The target was uroporphyrin-III methyltransferase from bacteria.

Target sequence: MSTTIPADNIRLKRAYEKPADTDGVRILVDRLWPRGVSKEAAALDQWMKDIAPSSALRKWFGHDPARWPEFQQRYEVELRDHSEQLAELRAAARKGPITLVYSAHDEQHNDAVVLRRLLLGRKPAA

Starting minibinder sequence: MRRPLNEEEREYLRNMLRNMAARLFFFAAQAGRASPEEREDWFEAFERKRRQGLEKLEALRRANQ

Structure prediction before any mutation:
């Protein structure tokens, strides 16, 4: 399908890693600003804090890997309320690379991973 | 008078301009929803990246002398 987003066009990067030109459009998807990172060092194009998990969901998850399966389901439900932002991210990713910037230490079990998976899927937000 | 860009420098500039265009497209898609503060932050970030990109081009030209 010509409308398919290449998987490599949606990238993930920790806020503490050095920005690169290959990052494309850089979007912070955390609700809280990364500790110890200046605005200049973050080099963000946008902070989409409203797309991040609710504070209640983030606190409940608490970096607990045992809660990862349920976290994913609950965060996907929350993302149904952000259909316009999802559409904007998908449109950008069709045209070139975007990087979802996040601060979590666990690179495999974080909200940006869930968001990337949802964006690459075909399901519209409800 | 400055020499013309070589092929490596032209490729860098082309990629830089493509990336800047992608940023403008992304902002334009959100312009109707952006707050005044978000617009100012976005333009500041855009200008910083423009300036840094030109600085990197100049550094590349200097390295190629």
């Amino acid at each position: 399908m010509s409308t398919t987003i290449p998987a490599d066009n949606i990238r993930l990067k920790r806020a503490y890693e050095k920005p690169a030109d290959t990052d494309g459009v850089r979007i912070l998807v955390d609700r809280l600003w990364p500790r110890g990172v200046s605005k200049e060092a973050a080099a963000l194009d946008q902070w989409m804090k409203d797309i991040a998990p609710s504070s209640a969901l983030r606190k409940w998850f608490g970096h607990d890997p045992a809660r990862w399966p349920e976290f994913q389901q609950r965060y996907e439900v929350e993302l149904r309320d952000h259909s316009e932002q999802l559409a904007e991210l998908r449109a950008a990713a069709r045209k070139g690379p975007i990087t979802l910037v996040y601060s979590a230490h666990d690179e495999q079990h974080n909200d940006a991973v869930v968001l990337r998976r949802l964006l690459l899927g075909r399901k519209p937000a409800a | 008078m400055r020499r013309p860009l070589n092929e490596e420098e032209r490729e860098y500039l082309r990629n830089m301009l493509r990336n800047m265009a992608a940023r403008l497209f992304f902002f334009a898609a959100q312009a109707g929803r952006a707050s005044p503060e978000e617009r100012e932050d976005w333009f500041e970030a855009f200008e910083r990246k423009r300036r840094q990109g030109l600085e990197k081009l100049e550094a590349l030209r200097r390295a190629n002398q």

All structures and outcomes described here were predicted by a model, and none was measured.

The first mutant changed R to M at position 33, in the binder's first helix, where the arginine formed salt bridges with target E84 and E88. The substitution was predicted to be severely damaging. The methionine could not be placed reliably, but losing the positive charge opposite those glutamates was the likely cause.

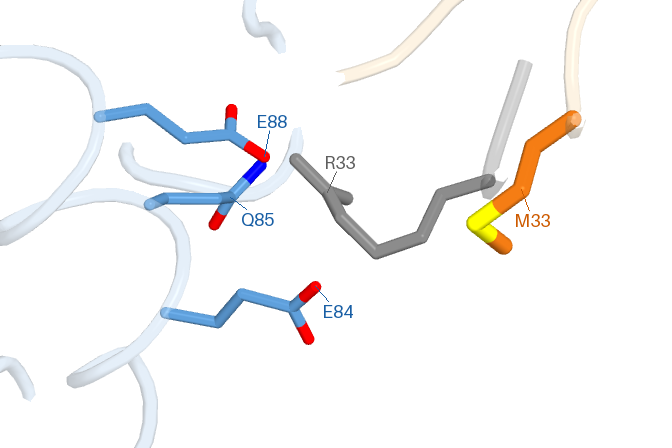
R to M at position 33, with the old side chain gray, the new one orange and target E84, Q85 and E88 blue. Only one of the repeated predictions is pictured each time, with dashes for its possible hydrogen bonds; only those that persist from model to model count as bonds in the text.

Next came A to I at position 22, where the first helix only grazed target V25. This mutant was more likely to bind, by the model, and became the parent sequence. I22 nestled against target V25, A92, K95 and G96, probably filling space that alanine left empty. Binder R23, F25 and W42 also gained packing contacts.

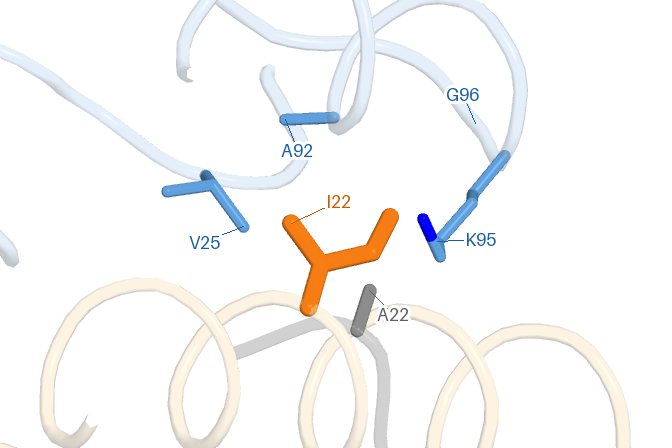
A to I at position 22, beside target V25, A92, K95 and G96.

On that background, R to V at position 33 replaced the partner of target E84 and E88. Predicted binding became far less likely. Valine held no lasting contact with the target, presumably because a short, neutral side chain could neither reach nor complement the glutamates.

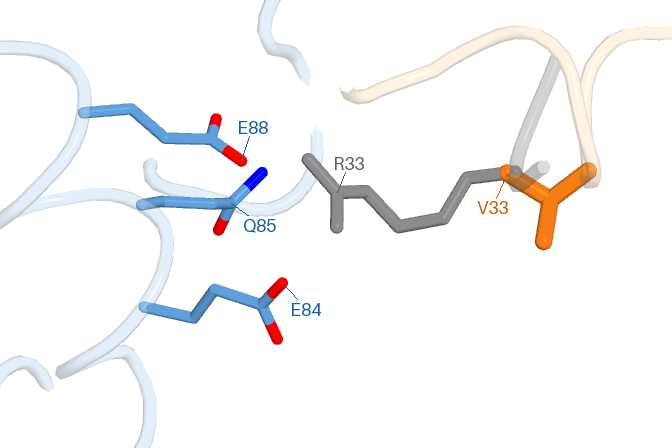
R to V at position 33, facing target E84, Q85 and E88.

A to M at position 34 altered a binder loop residue with no consistent target contact. The substitution was predicted to be advantageous and joined I22 in the parent sequence. M34 merely brushed target Q46, so the benefit may have been indirect. Binder Q30 gained packing against Q46, and W42 a hydrogen bond to the target's D45 backbone, although binder F25 and F26 each gave up some contacts.

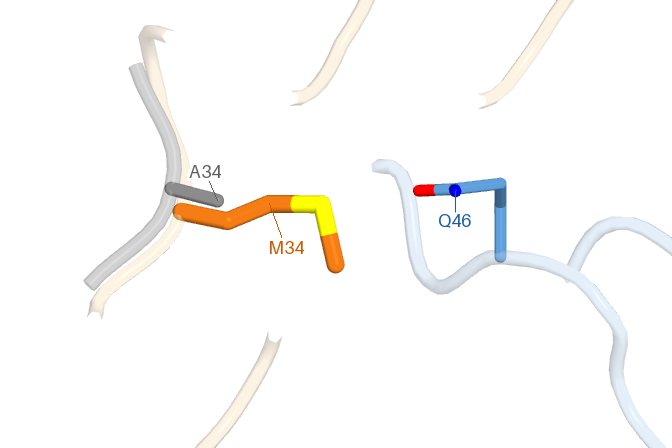
A to M at position 34, near target Q46.

With R to N at position 33, a polar amide replaced the arginine, which now leaned on target Q85 as well as pairing with E84 and E88. The model rated this highly damaging. Asparagine found no stable partner. Together with methionine and valine, it suggested that the site needed reach and positive charge, and that neither length nor polarity alone sufficed.

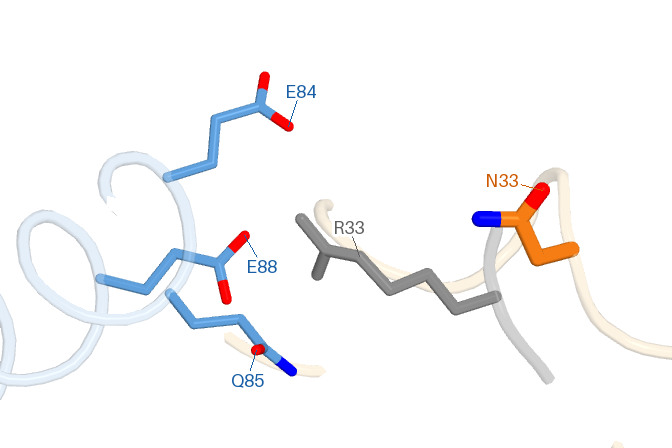
R to N at position 33, opposite target E84, Q85 and E88.

F to L at position 26 exchanged a first-helix ring that lay against target I27, Q46, M48, E88 and L89. By the model, the mutant was more likely to bind, and it was carried forward with I22 and M34. Leucine contacted target I27, Q46 and A92, while binder Q30 gained packing against M48 and a hydrogen bond to Q85. The smaller hydrophobe may have let its neighbor settle against the target.

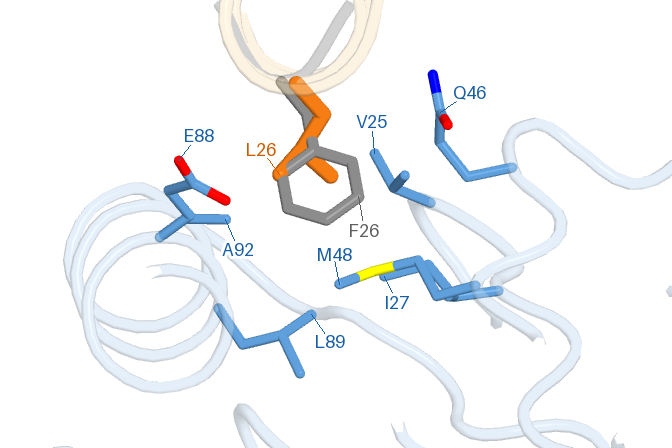
F to L at position 26, among target I27, Q46, M48, E88, L89 and A92.

One residue along, F to Y at position 27 added a hydroxyl to a ring that skimmed target Q46. This was predicted to be tolerated, with no clear gain, so the parent sequence stood. Tyrosine made the same marginal contact, its hydroxyl apparently adding little.

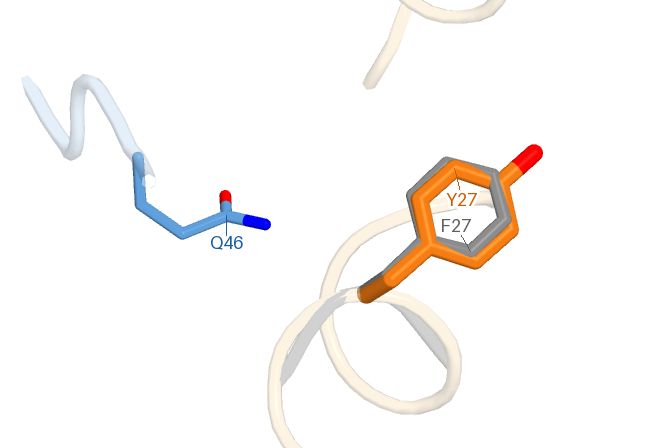
F to Y at position 27, beside target Q46.

In the second helix, K to E at position 49 replaced a lysine that rested against target A43 and D45, hydrogen bonding to the A43 backbone and forming a salt bridge with D45. The prediction was that binding became much less likely. Those interactions vanished, and the new carboxylate sat near D45, where it was probably repelled.

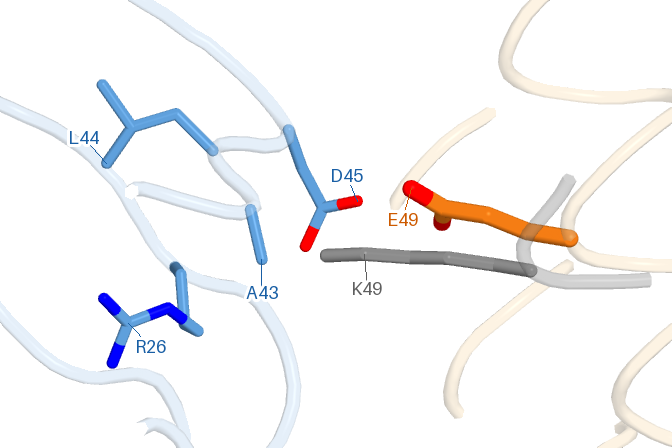
K to E at position 49, with target R26, A43, L44 and D45.

K to L at position 49 put a hydrophobe in place of the same partner of target A43 and D45. It too was predicted to be severely damaging. Leucine scarcely reached D45, which implied that losing the lysine's interactions was costly even without charge repulsion.

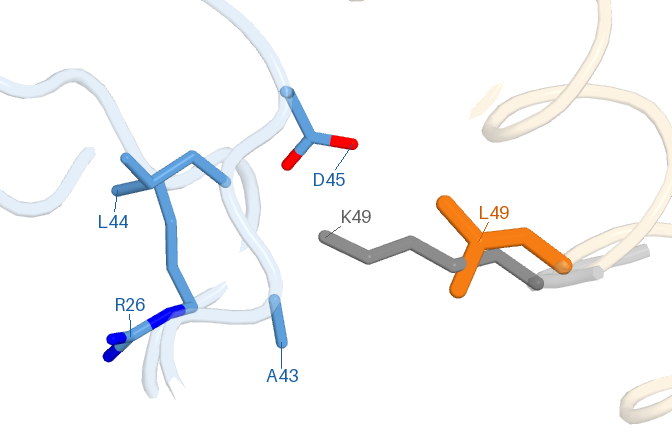
K to L at position 49, near target R26, A43, L44 and D45.

E to R at position 40 reversed a second-helix charge that had no persistent target partner. The mutant was about as likely to bind as the parent sequence, by the model, and was not kept. Arginine found no partner either, so charge seemed to matter little here.

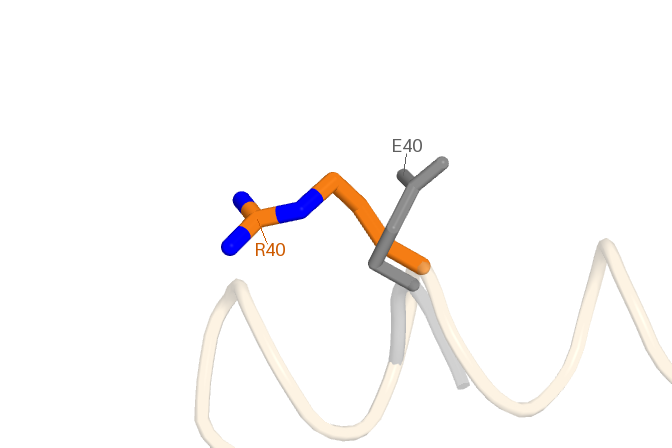
E to R at position 40, with no target residue close enough to draw.

K to F at position 49 set an aromatic ring where the lysine had engaged target A43 and D45. The computed effect was damaging. Phenylalanine kept no regular contact, and binder W42 lost its hydrogen bond to the D45 backbone. A new salt bridge from binder E38 to the target's own K49 apparently did not compensate.

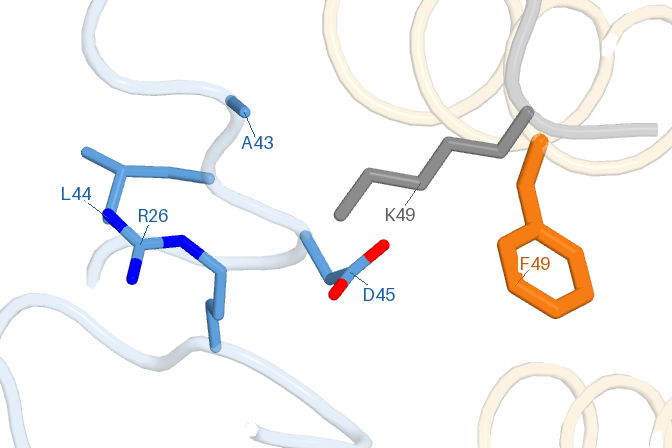
K to F at position 49, facing target R26, A43, L44 and D45.

Back in the first helix, F to Y at position 25 modified a ring lying across target E88, A91, A92 and K95. The model found the substitution tolerated but no better, and phenylalanine stayed. Tyrosine kept all of that packing except at K95, suggesting that the shared ring did most of the work.

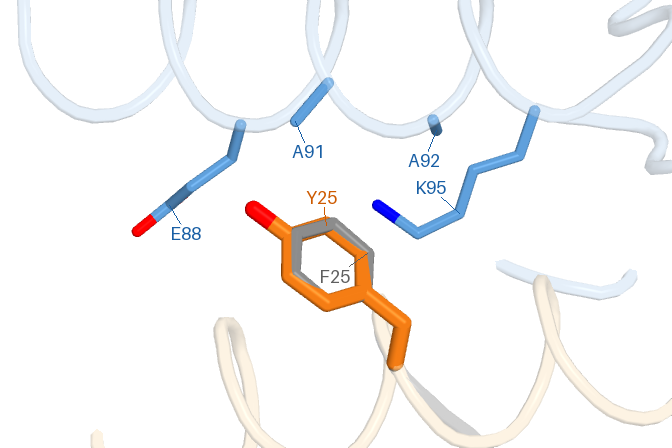
F to Y at position 25, against target E88, A91, A92 and K95.

R to P at position 18 replaced a first-helix arginine that touched target P97. This mutant was less likely to bind, by the model. Proline made no sustained contact, and binder L26 lost its packing against target I27. Lacking a backbone amide hydrogen, proline may also have disturbed the helix.

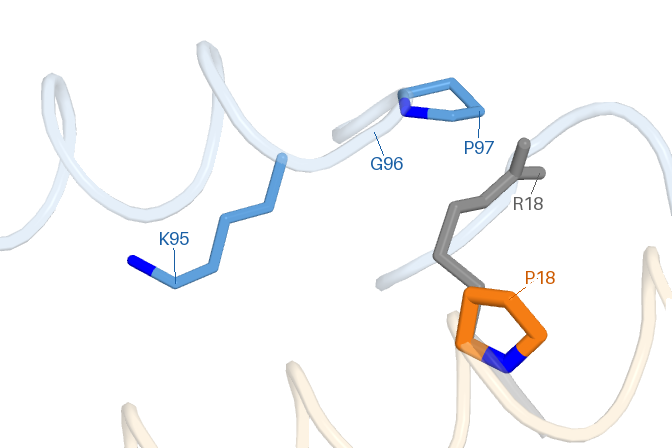
R to P at position 18, near target K95, G96 and P97.

L to R at position 26 introduced a charge where leucine met target I27, Q46 and A92. It was predicted to be strongly damaging. Arginine retained A92, hydrogen bonded to Q46 and formed a salt bridge with E88, but it left I27, and binder Q30 lost its contacts with target M48 and Q85. The polar gains probably could not repay the cost of fitting a long, charged group into a partly hydrophobic patch.

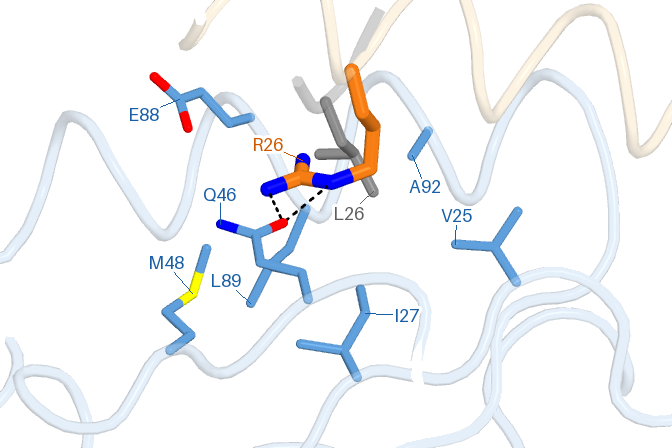
L to R at position 26, among target I27, Q46, M48, E88 and A92.

K to V at position 49 shortened the side chain that reached target A43 and D45. In the model, binding became less likely. Valine made only glancing contact with D45 and, like the other replacements, lacked the lysine's charged amine, the probable common deficit. The contacts did not explain why valine and phenylalanine cost less than leucine.

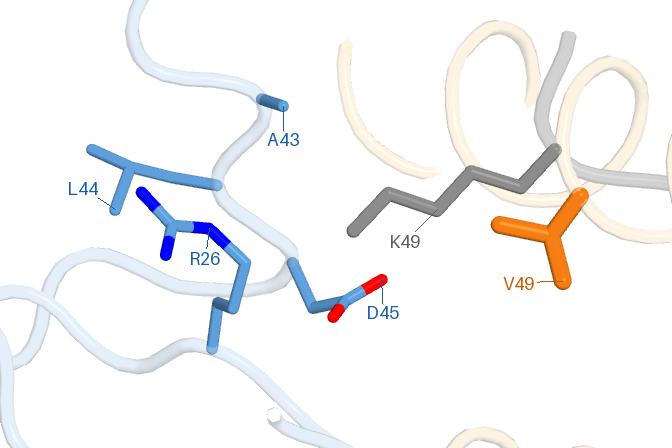
K to V at position 49, beside target R26, A43, L44 and D45.

E to P at position 7 changed a residue with no settled target contact, early in the first helix. The predicted effect was neutral, leaving the parent sequence unchanged. P7 also stayed off the interface, and was probably tolerated because a helix accepts proline most easily near its start.

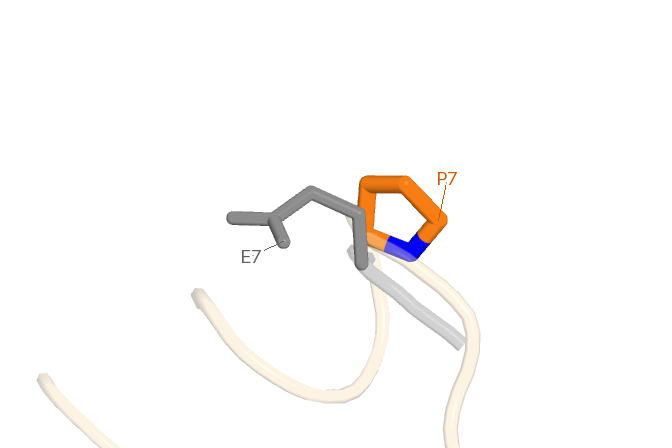
E to P at position 7, with no target residue near enough to show.

R to M at position 23 neutralized a first-helix residue that lay against target V25 and D45 and formed a salt bridge with the latter. The substitution was predicted to be damaging. Methionine preserved the packing but not the salt bridge, pointing to a role for the charge, though binder Q30 also lost hydrogen bonds to target Q85 and E88.

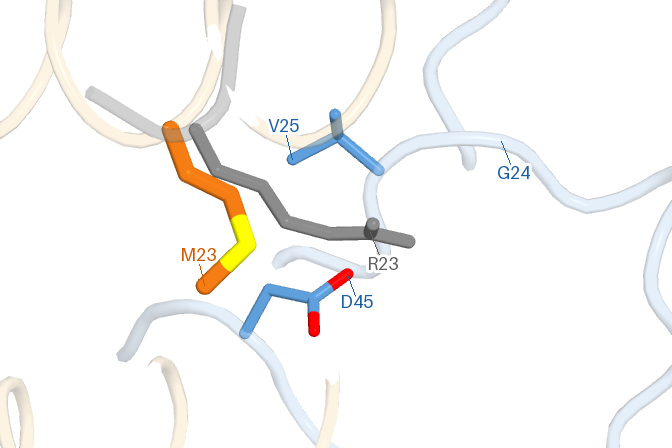
R to M at position 23, with target G24, V25 and D45.

A to I at position 29 enlarged a first-helix residue that sat against target E88. The model judged this mutant less likely to bind. Isoleucine still touched E88, but binder L26 parted from target I27, and Q30 from target M48 and Q85. The extra bulk may have propped the helix away from the surface.

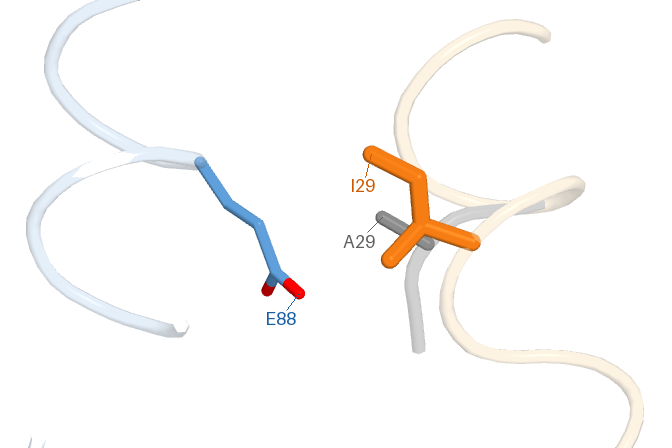
A to I at position 29, against target E88.

The best design in the series combined A to I at position 22, F to L at position 26 and A to M at position 34. By the model, it was far more likely to bind than the starting sequence.

Final sequence: MRRPLNEEEREYLRNMLRNMAIRLFLFAAQAGRMSPEEREDWFEAFERKRRQGLEKLEALRRANQ

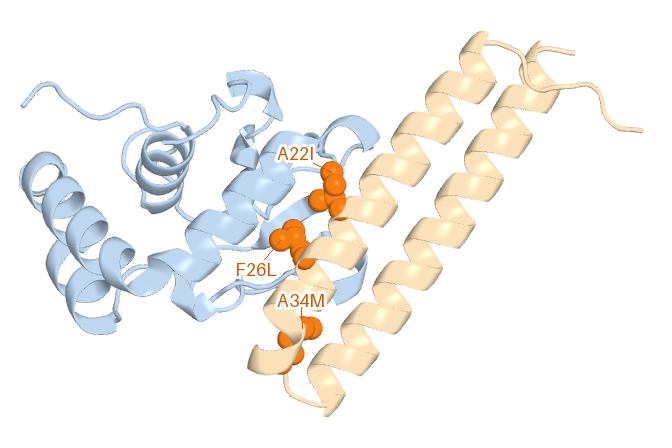
The final complex, with the target pale blue, the binder pale orange and the side chains that differ from the start as orange spheres.

For this target, the predictions favored a fitted hydrophobic center flanked by positive charges. The center was binder I22 against target V25 and A92, an aromatic ring at position 25 along the target helix from E88 to K95, L26 against target I27, and a small A29. Methionine was preferred to alanine at position 34, for unclear reasons. Around these, the model favored binder R33 opposite target E84 and E88, and binder R23 and K49 beside target D45. Binder Q30, D41, W42 and K56 added polar contacts but were never varied.

The predictions argued against removing the positive charge at positions 23, 33 or 49, and against arginine at 26, added bulk at 29 or proline at 18. Binder positions 7, 27 and 40, with little or no target contact, accepted the substitutions tried without predicted benefit.